The starting design was a nanobody modelled with its CDR3 lying across the helices of a Fic family toxin from Stappiaceae and its CDR2 beside the toxin's C-terminal tail.

Target: MILPSEPVWLSAEDAEAIVGALAELYPDHRVQVVRPHSLGGALERACNRYHYNSERNLFRLAADYVYSLGKAHALVDGNKRLAFMSALVFLELNGFRLNEPEDQFFAVFVKALMADRINVEMLAMVFQSTSERLS

Starting nanobody: QVQLQESGGGLVQAGGSLRLSCAASGTISRTLAMGWYRQAPGKQREWVAGIYPNGSTEYADFVKGRFTISRDNAKNTVFLQMNSLKPEDTAVYYCNRILSTYGIALGPWGKGTQVTVSS

Predicted structure:
């Protein structure tokens, strides 16, 4: 049996890389950090839940990134895209990719989370049901 | 911080071969997929090949069977072996980290290495 290990967490450098990638993909949008303190705080939520709330489900931790980054409003534009892409990077750093079953599938659920129509647990189930192990 | 340096480009006749190298530097080991992109003059940068941490590989249709991506984790180096080169392969080649879900390069981009294939 492989013992559970602490996940690899997103760094500030990872977040900067993700913002840069989004700015390149959406050049007509102002994908710029305007609240770097809020961005930094949002990046800590998943790790804090792991350490202080004993959260061990990788997909719930990924959904925590979506929630915290989406609510932080750290960017002029592109906050939902930052939130979702960050969850994808976190999952891939930890051995999983997501397979989108149809166009805009994840966008529907991310928007629903931001509008508080679903919760982190429900998004985590969506992530897990569409996931594929990379090893 | 991860820094990526491409090398191994040059001028080669059609039908020839080149081997590109991508050396990562910095203190942080990354477990994301790695890949090669290329950009010809006046065109958009396009994905060429990717390699996952587990060693599995993917290729763009236009290089099928001619190029091979590989990785030496001990040296933190990714390679692109290019065989049967054609003039349309002329481009600057770049390596980068890839978010494999959508094939998105995470940057930053290096200077690249020029490959020129003469007819």
């Amino acid at each position: 049996m492989i013992l559970p290990s602490e996940p690899v967490w997103l760094s500030a450098e990872d977040a900067e890389a993700i913002v840069g990638a989004l700015a390149e993909l959406y050049p007509d949008h102002r994908v710029q950090v305007v609240r770097p303190h809020s961005l930094g705080g949002a990046l800590e939520r998943a790790c804090n839940r792991y350490h202080y709330n004993s959260e061990r489900n990788l997909f719930r931790l990924a959904a925590d990134y979506v929630y915290s980054l989406g609510k932080a409003h750290a960017l002029v534009d592109g906050n939902k895209r930052l939130a979702f892409m960050s969850a994808l990077v976190f999952l891939e750093l930890n051995g999983f990719r997501l397979n989108e079953p149809e166009d805009q599938f994840f966008a529907v659920f991310v928007k629903a989370l931001m509008a508080d129509r679903i919760n982190v647990e429900m998004l985590a189930m969506v992530f897990q049901s569409t996931s594929e192990r990379l090893s | 911080q991860v820094q990526l340096q491409e090398s191994g480009g040059g001028l080669v006749q059609a039908g020839g071969s080149l081997r590109l190298s991508c050396a990562a530097s910095g203190t942080i080991s990354r477990t994301l997929a790695m890949g090669w992109y290329r950009q010809a003059p006046g065109k958009q940068r396009e994905w060429v090949a990717g390699i996952y941490p587990n060693g599995s590989t993917e290729y763009a249709d236009f290089v099928k069977g001619r190029f091979t991506i590989s990785r030496d984790n001990a040296k933190n180096t990714v390679f692109l072996q290019m065989n049967s080169l054609k003039p349309e392969d002329t481009a600057v080649y770049y390596c980068n980290r890839i978010l494999s879900t959508y094939g998105i390069a995470l940057g930053p981009w290096g200077k690249g290495t020029q490959v020129t294939v003469s007819s």

Every structure and binding effect here was computed, not measured. Numbering is sequential along each chain, not an antibody scheme. Edited residues are always the binder's, and the partners they touch are the target's.

Binder Leu99, Tyr102 and Ile104 covered a hydrophobic patch formed by target Leu25, Phe84, Met85, Leu88 and Val89. Binder Arg30 and Arg97 paired with target Asp14, and framework Arg45 with target Glu24.

Round 1 tried p.Asn54Asp + p.Ile98Met + p.Leu99Gln. Asn54 held the tail at Leu134 and Ser135, Ile98 grazed Glu92, and Leu99 packed against Met85, Leu88, Val89 and Glu92. Predicted binding was essentially unchanged. Gln99 hydrogen-bonded to Glu92, but binder Thr101 stopped doing so and Asp54 loosened from the tail, perhaps cancelling the gain.

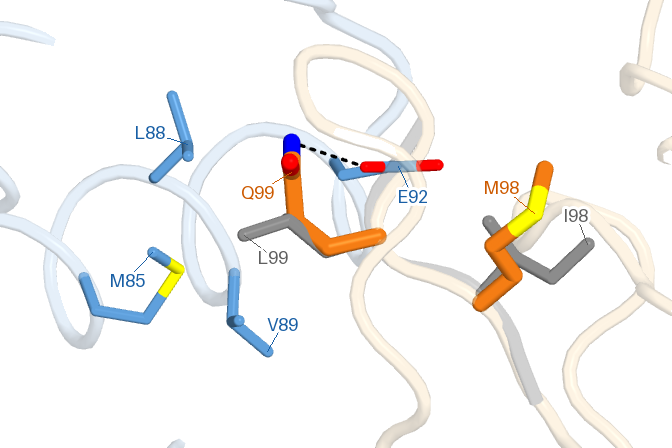
Close-up of p.Leu99Gln + p.Ile98Met near target Met85, Leu88 and Glu92, with old side chains gray, new ones orange and the target blue. Each close-up shows one of several predicted models, with close polar atoms joined by dashes; the description keeps to bonds found in a majority of the models.

Next came p.Tyr52Asp + p.Tyr102Val + p.Ala105Leu. Tyr52 hydrogen-bonded to target Arg97, Tyr102 lay on Phe84 and Leu88 while bonding to Glu100, and Ala105 brushed Ala21. The set was predicted to weaken binding greatly. No reliable pose emerged, possibly because valine lacks tyrosine's reach.

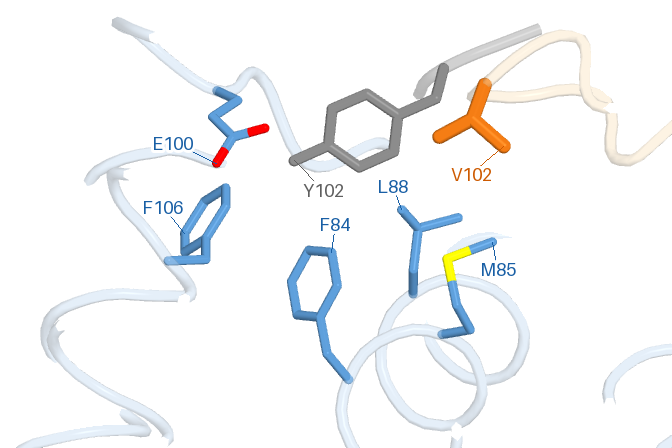
Position 102 with p.Tyr102Val, beside target Phe84, Leu88 and Glu100.

In round 3, p.Asn54Met + p.Leu99Tyr replaced a hydrogen bond donor at the tail and the central leucine. Predicted binding fell sharply, leaving the placement uncertain. Tyrosine may be too bulky against that helix.

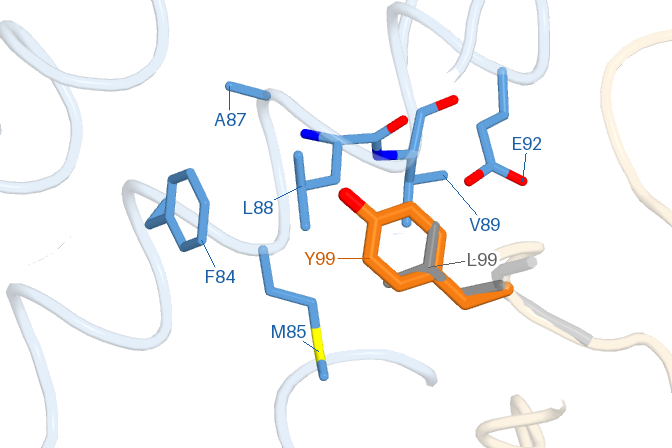
The p.Leu99Tyr variant laid onto the earlier pose, by target Met85, Leu88 and Val89.

Round 4 combined p.Leu32Ala + p.Ser100Arg + p.Tyr102Arg. Leu32 rested on Glu92 and Leu93, Ser100 bonded to Glu92 through backbone and side chain, and Tyr102 reached Glu100. Much weaker binding was predicted, without a dependable pose. Arginine complements glutamate in charge but may not fit the serine's space.

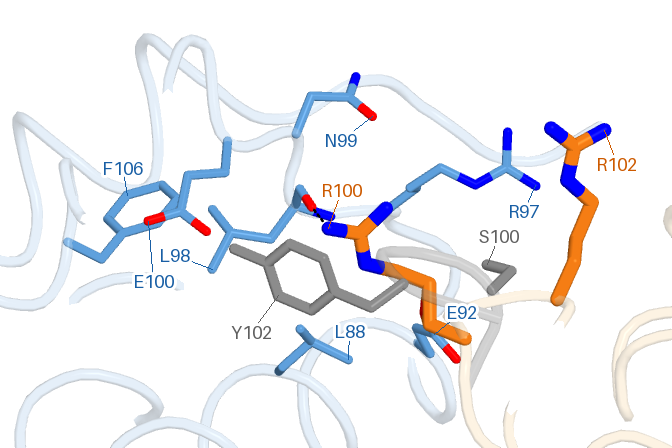
Close-up of p.Ser100Arg + p.Tyr102Arg with target Glu92, Arg97 and Glu100.

Round 5, p.Leu32Asp + p.Arg97Gly, changed that same CDR1 leucine and a CDR3 arginine paired with Asp14. The pair was predicted to weaken binding severely. The complex was not confidently modelled, plausibly because a salt bridge was removed and an acid introduced near Glu92.

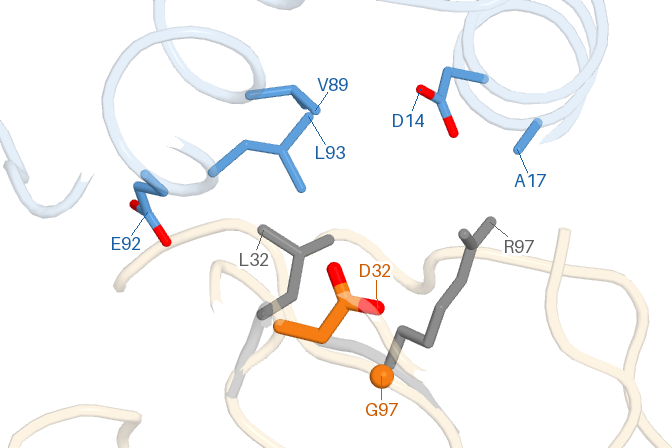
The p.Leu32Asp + p.Arg97Gly variant on the earlier pose, near target Asp14 and Glu92.

Round 6 made p.Asn54Gln + p.Leu99Pro + p.Ile104Met + p.Ala105Tyr. Besides the tail contact and central leucine, this altered Ile104, on Leu25 and Met85, and the alanine by Ala21. The predicted loss was large, with no trustworthy pose. Proline may have distorted CDR3, though any of these edits could have contributed.

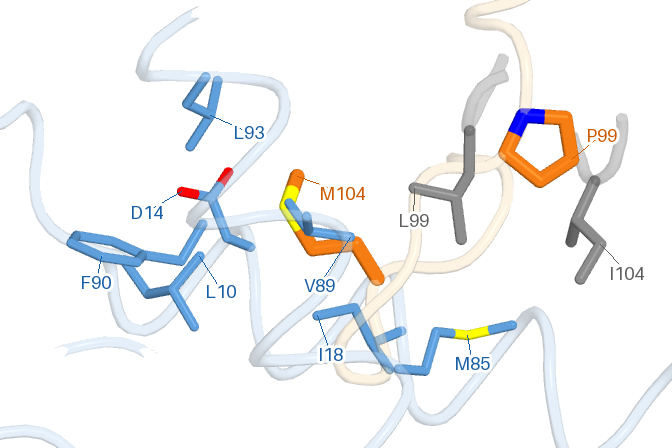
The p.Ile104Met + p.Leu99Pro edits overlaid on the earlier pose, with target Ile18, Met85 and Val89.

For round 7, the edits were p.Ser56Lys + p.Leu99Gln + p.Gly103Lys. Leu99 sat on the hydrophobic patch, while Ser56 and Gly103 had no stable partners. This was predicted to strengthen binding and became the baseline. Gln99 packed on Met85 and Leu88 and bonded to Glu92, but binder Thr101 lost its Leu88 and Glu92 contacts. Lys103 found no partner, and Lys56 approached the like-charged target Arg97, so the contacts did not readily explain the gain.

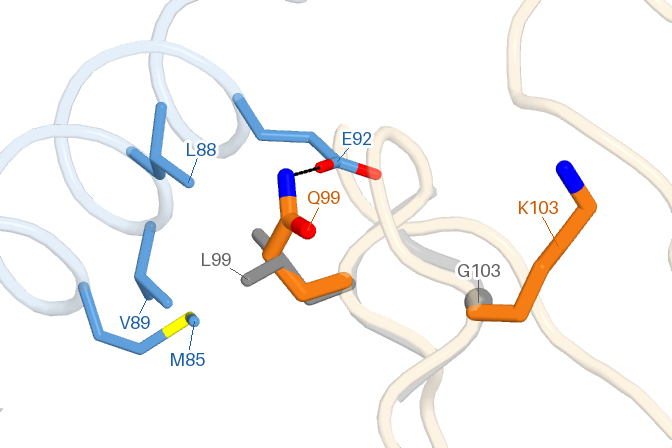
Close-up of p.Leu99Gln + p.Gly103Lys with target Met85, Leu88 and Glu92.

Round 8 tested p.Pro53Thr + p.Gly55Asp + p.Gln99Leu + p.Tyr102Arg. Pro53 packed on Leu134, Gly55 was free, Gln99 bonded to Glu92, and Tyr102 spanned Phe84, Leu88 and Glu100. Binding was predicted to weaken. Arg102 formed a salt bridge with Glu100 but gave up the ring's packing, and Leu99 regained Val89 without the hydrogen bond. Either trade might have hurt.

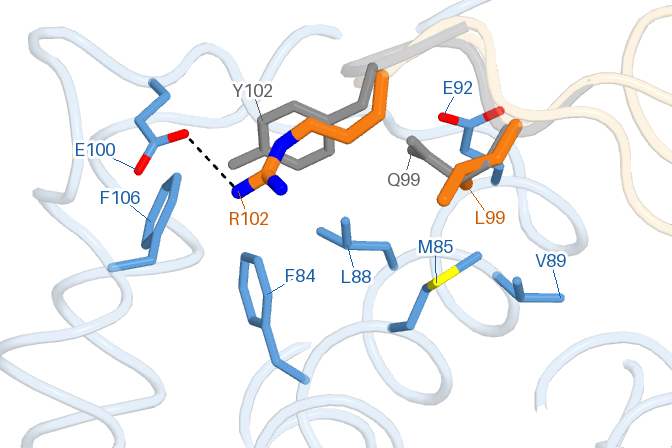
The p.Gln99Leu + p.Tyr102Arg edits beside target Phe84, Glu92 and Glu100.

Then came p.Thr31Gly + p.Pro53Phe + p.Asn54Asp. Thr31 bonded to the Leu93 backbone, and the other two touched Leu134. The prediction hardly moved. Phe53 packed on Ser135 while Gly31 and Asp54 made only glancing contacts, suggesting a tolerant edge of the interface.

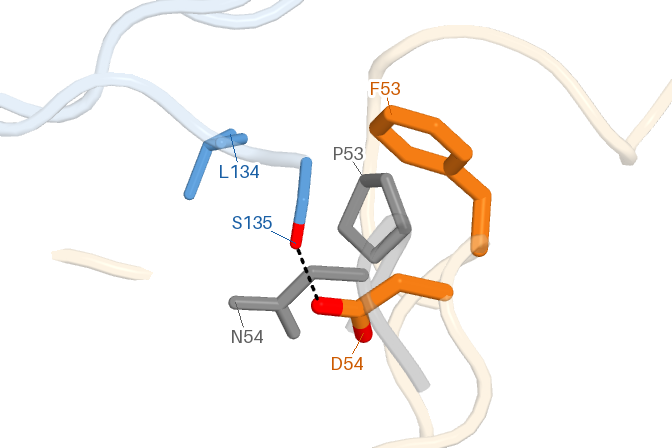
Close-up of p.Asn54Asp + p.Pro53Phe at target Leu134 and Ser135.

Round 10, p.Tyr52Gln + p.Tyr102Phe, replaced one tyrosine that now only skimmed target Arg97 and another bonded to Glu100. Predicted binding stayed level. Gln52 packed on Leu134 and Phe102 kept the ring's packing, so that hydroxyl seemed dispensable.

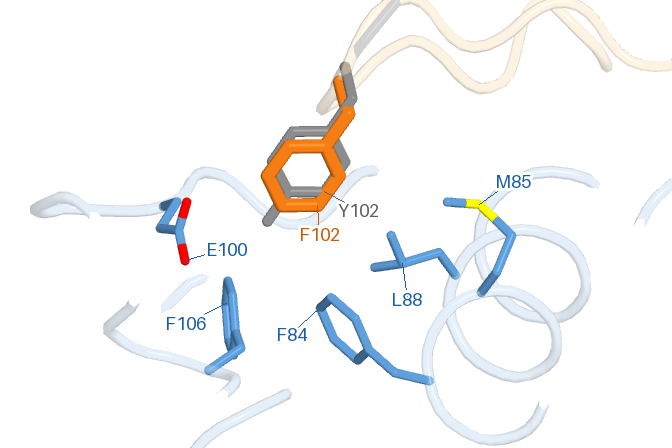
Position 102 with p.Tyr102Phe, against target Phe84, Leu88 and Glu100.

In round 11, p.Ser100Thr + p.Tyr102Arg + p.Leu106Pro changed the serine on Glu92, the tyrosine on Phe84 and a leucine on Ile18. A steep drop in binding was predicted. The nanobody sat differently, with Thr100 still bonding to Glu92, Arg102 scarcely reaching Glu100, and Pro106 on Leu25. Branching or proline rigidity may have reshaped the loop.

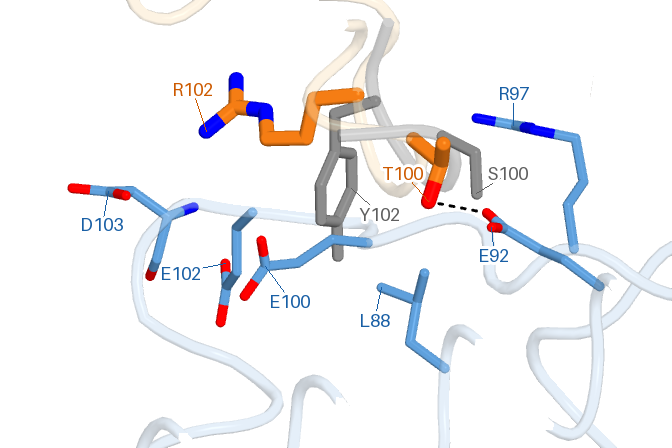
The p.Tyr102Arg + p.Ser100Thr edits near target Glu92 and Glu100, with the old binder laid onto the new pose.

Round 12 brought p.Thr101Asn + p.Ile104Leu. Thr101 bonded to the backbone of target Leu98, and Ile104 lay on Leu25 and Met85. These were predicted to weaken binding drastically, and no convincing pose was found. Both swaps preserve general chemistry but remove beta branching, so shape probably mattered.

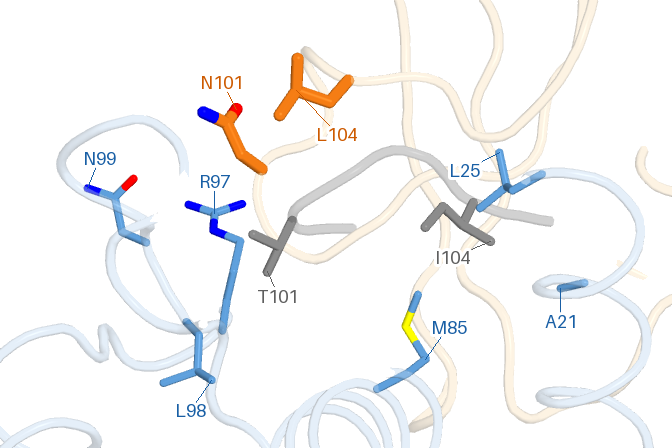
Close-up of p.Thr101Asn + p.Ile104Leu with target Leu25, Met85 and Leu98.

Round 13 paired p.Pro53Thr + p.Ile98Met, where the proline rested on Leu134 and the isoleucine grazed Glu92. Stronger binding was predicted, and both edits joined the baseline. The new side chains touched those same partners only lightly, leaving the gain unexplained.

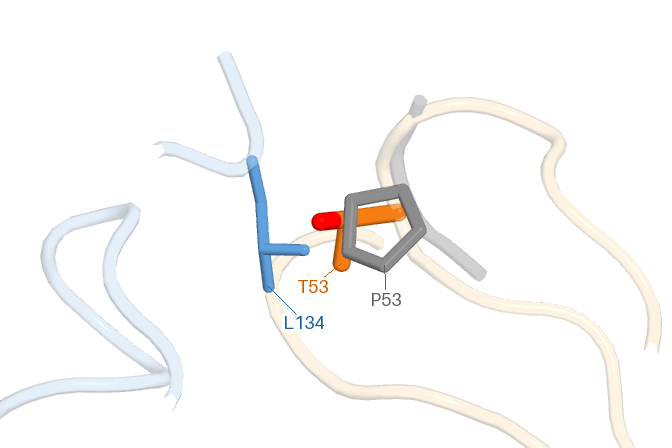
Position 53 with p.Pro53Thr, beside target Leu134.

Round 14 was p.Ser100Lys + p.Gly107Tyr, at the serine bonded to Glu92 and a glycine just touching Ala17. Predicted binding weakened dramatically and the pose became unreliable. Both edits added bulk where there may have been little room.

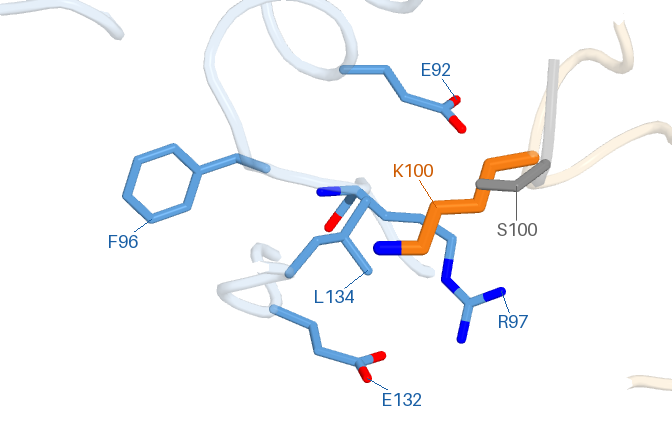
The p.Ser100Lys variant laid onto the earlier pose, near target Glu92 and Arg97.

Round 15 used p.Tyr52Gly + p.Ser100Tyr + p.Tyr102Ile + p.Leu106Val. The old residues touched target Arg97, Glu92, the Phe84 patch and Ile18, respectively. This was predicted to weaken binding heavily, with no settled placement. Crowding at position 100 was again a suspect, alongside reduced packing.

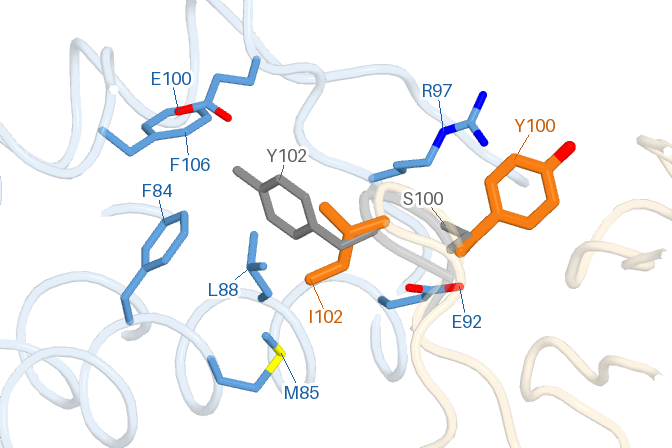
The p.Tyr102Ile + p.Ser100Tyr edits on the earlier pose, by target Phe84, Glu92 and Glu100.

In round 16, p.Tyr102Asp + p.Leu106Ile altered the ring beside Glu100 and the leucine on Ile18. Binding was predicted to be far weaker. Ile106 shifted to Leu25 and Met85, while Asp102 lost the ring's packing and sat near Glu100, where repulsion was likely.

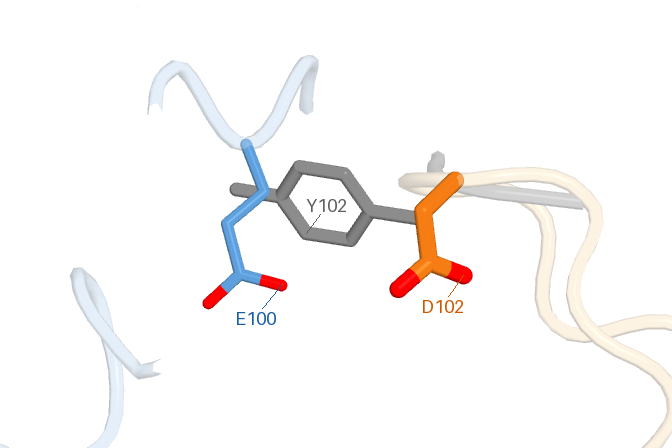
Close-up of p.Tyr102Asp by target Glu100, with the old binder laid onto the new pose.

Round 17 applied p.Tyr52Thr + p.Asn54Asp + p.Tyr102Arg + p.Ala105Gly. Tyr52 skimmed target Arg97, Asn54 packed on Leu134, Tyr102 bridged Phe84, Leu88 and Glu100, and Ala105 brushed Ala21. The combination was predicted to strengthen binding and was kept. Arg102 now both paired with Glu100 and packed on Phe84 and Met85, and Asp54 bonded to the Ser135 backbone. Binder Lys56 and Glu58 gained salt bridges to target Glu132 and Arg97. The smaller Thr52 and Gly105 may have let the loops settle, although no edit was isolated.

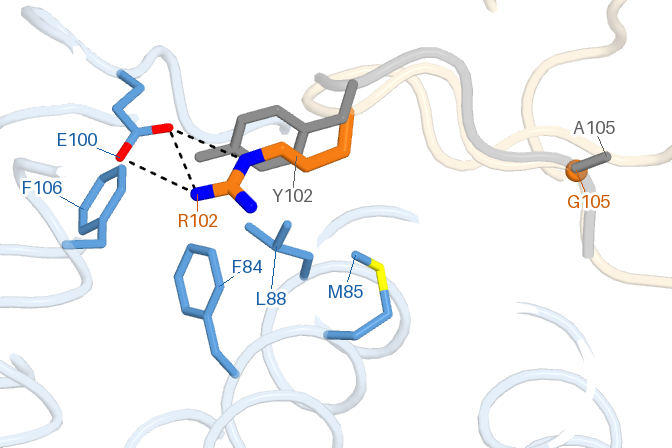
The p.Tyr102Arg + p.Ala105Gly edits with target Phe84, Met85 and Glu100.

That design, carrying the edits of rounds 7, 13 and 17, was the best overall, with a confidently modelled interface and far stronger predicted binding than the start.

Final nanobody: QVQLQESGGGLVQAGGSLRLSCAASGTISRTLAMGWYRQAPGKQREWVAGITTDGKTEYADFVKGRFTISRDNAKNTVFLQMNSLKPEDTAVYYCNRMQSTRKIGLGPWGKGTQVTVSS

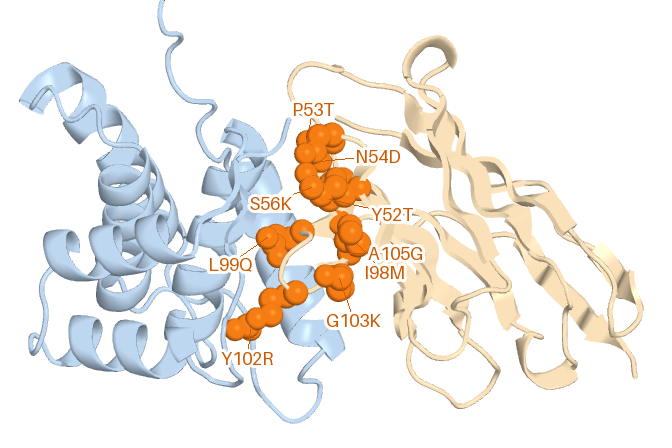
The whole final complex, with the target pale blue, the binder pale orange and changed side chains as orange spheres.

For this target, the predictions favored a closely fitted CDR3 surrounded by complementary charges. Binder position 99 suited glutamine or leucine over target Met85 and Leu88. Ser100 was best left small against Glu92: every design replacing it fared much worse, though always with other edits present. Thr101, Ile104, Leu106 and Leu32 were likewise best retained. Position 102 suited an aromatic ring, or arginine when it could both pack and reach Glu100.

Around that core, the best model kept binder arginines facing target Asp14 and Glu24, and added charge pairs with target Glu132 and Arg97. CDR2 tolerated more variety. The predictions argued against acids near Glu92 or Glu100, short side chains at 102, prolines at 99 or 106, and added bulk at 99, 100, 105 or 107.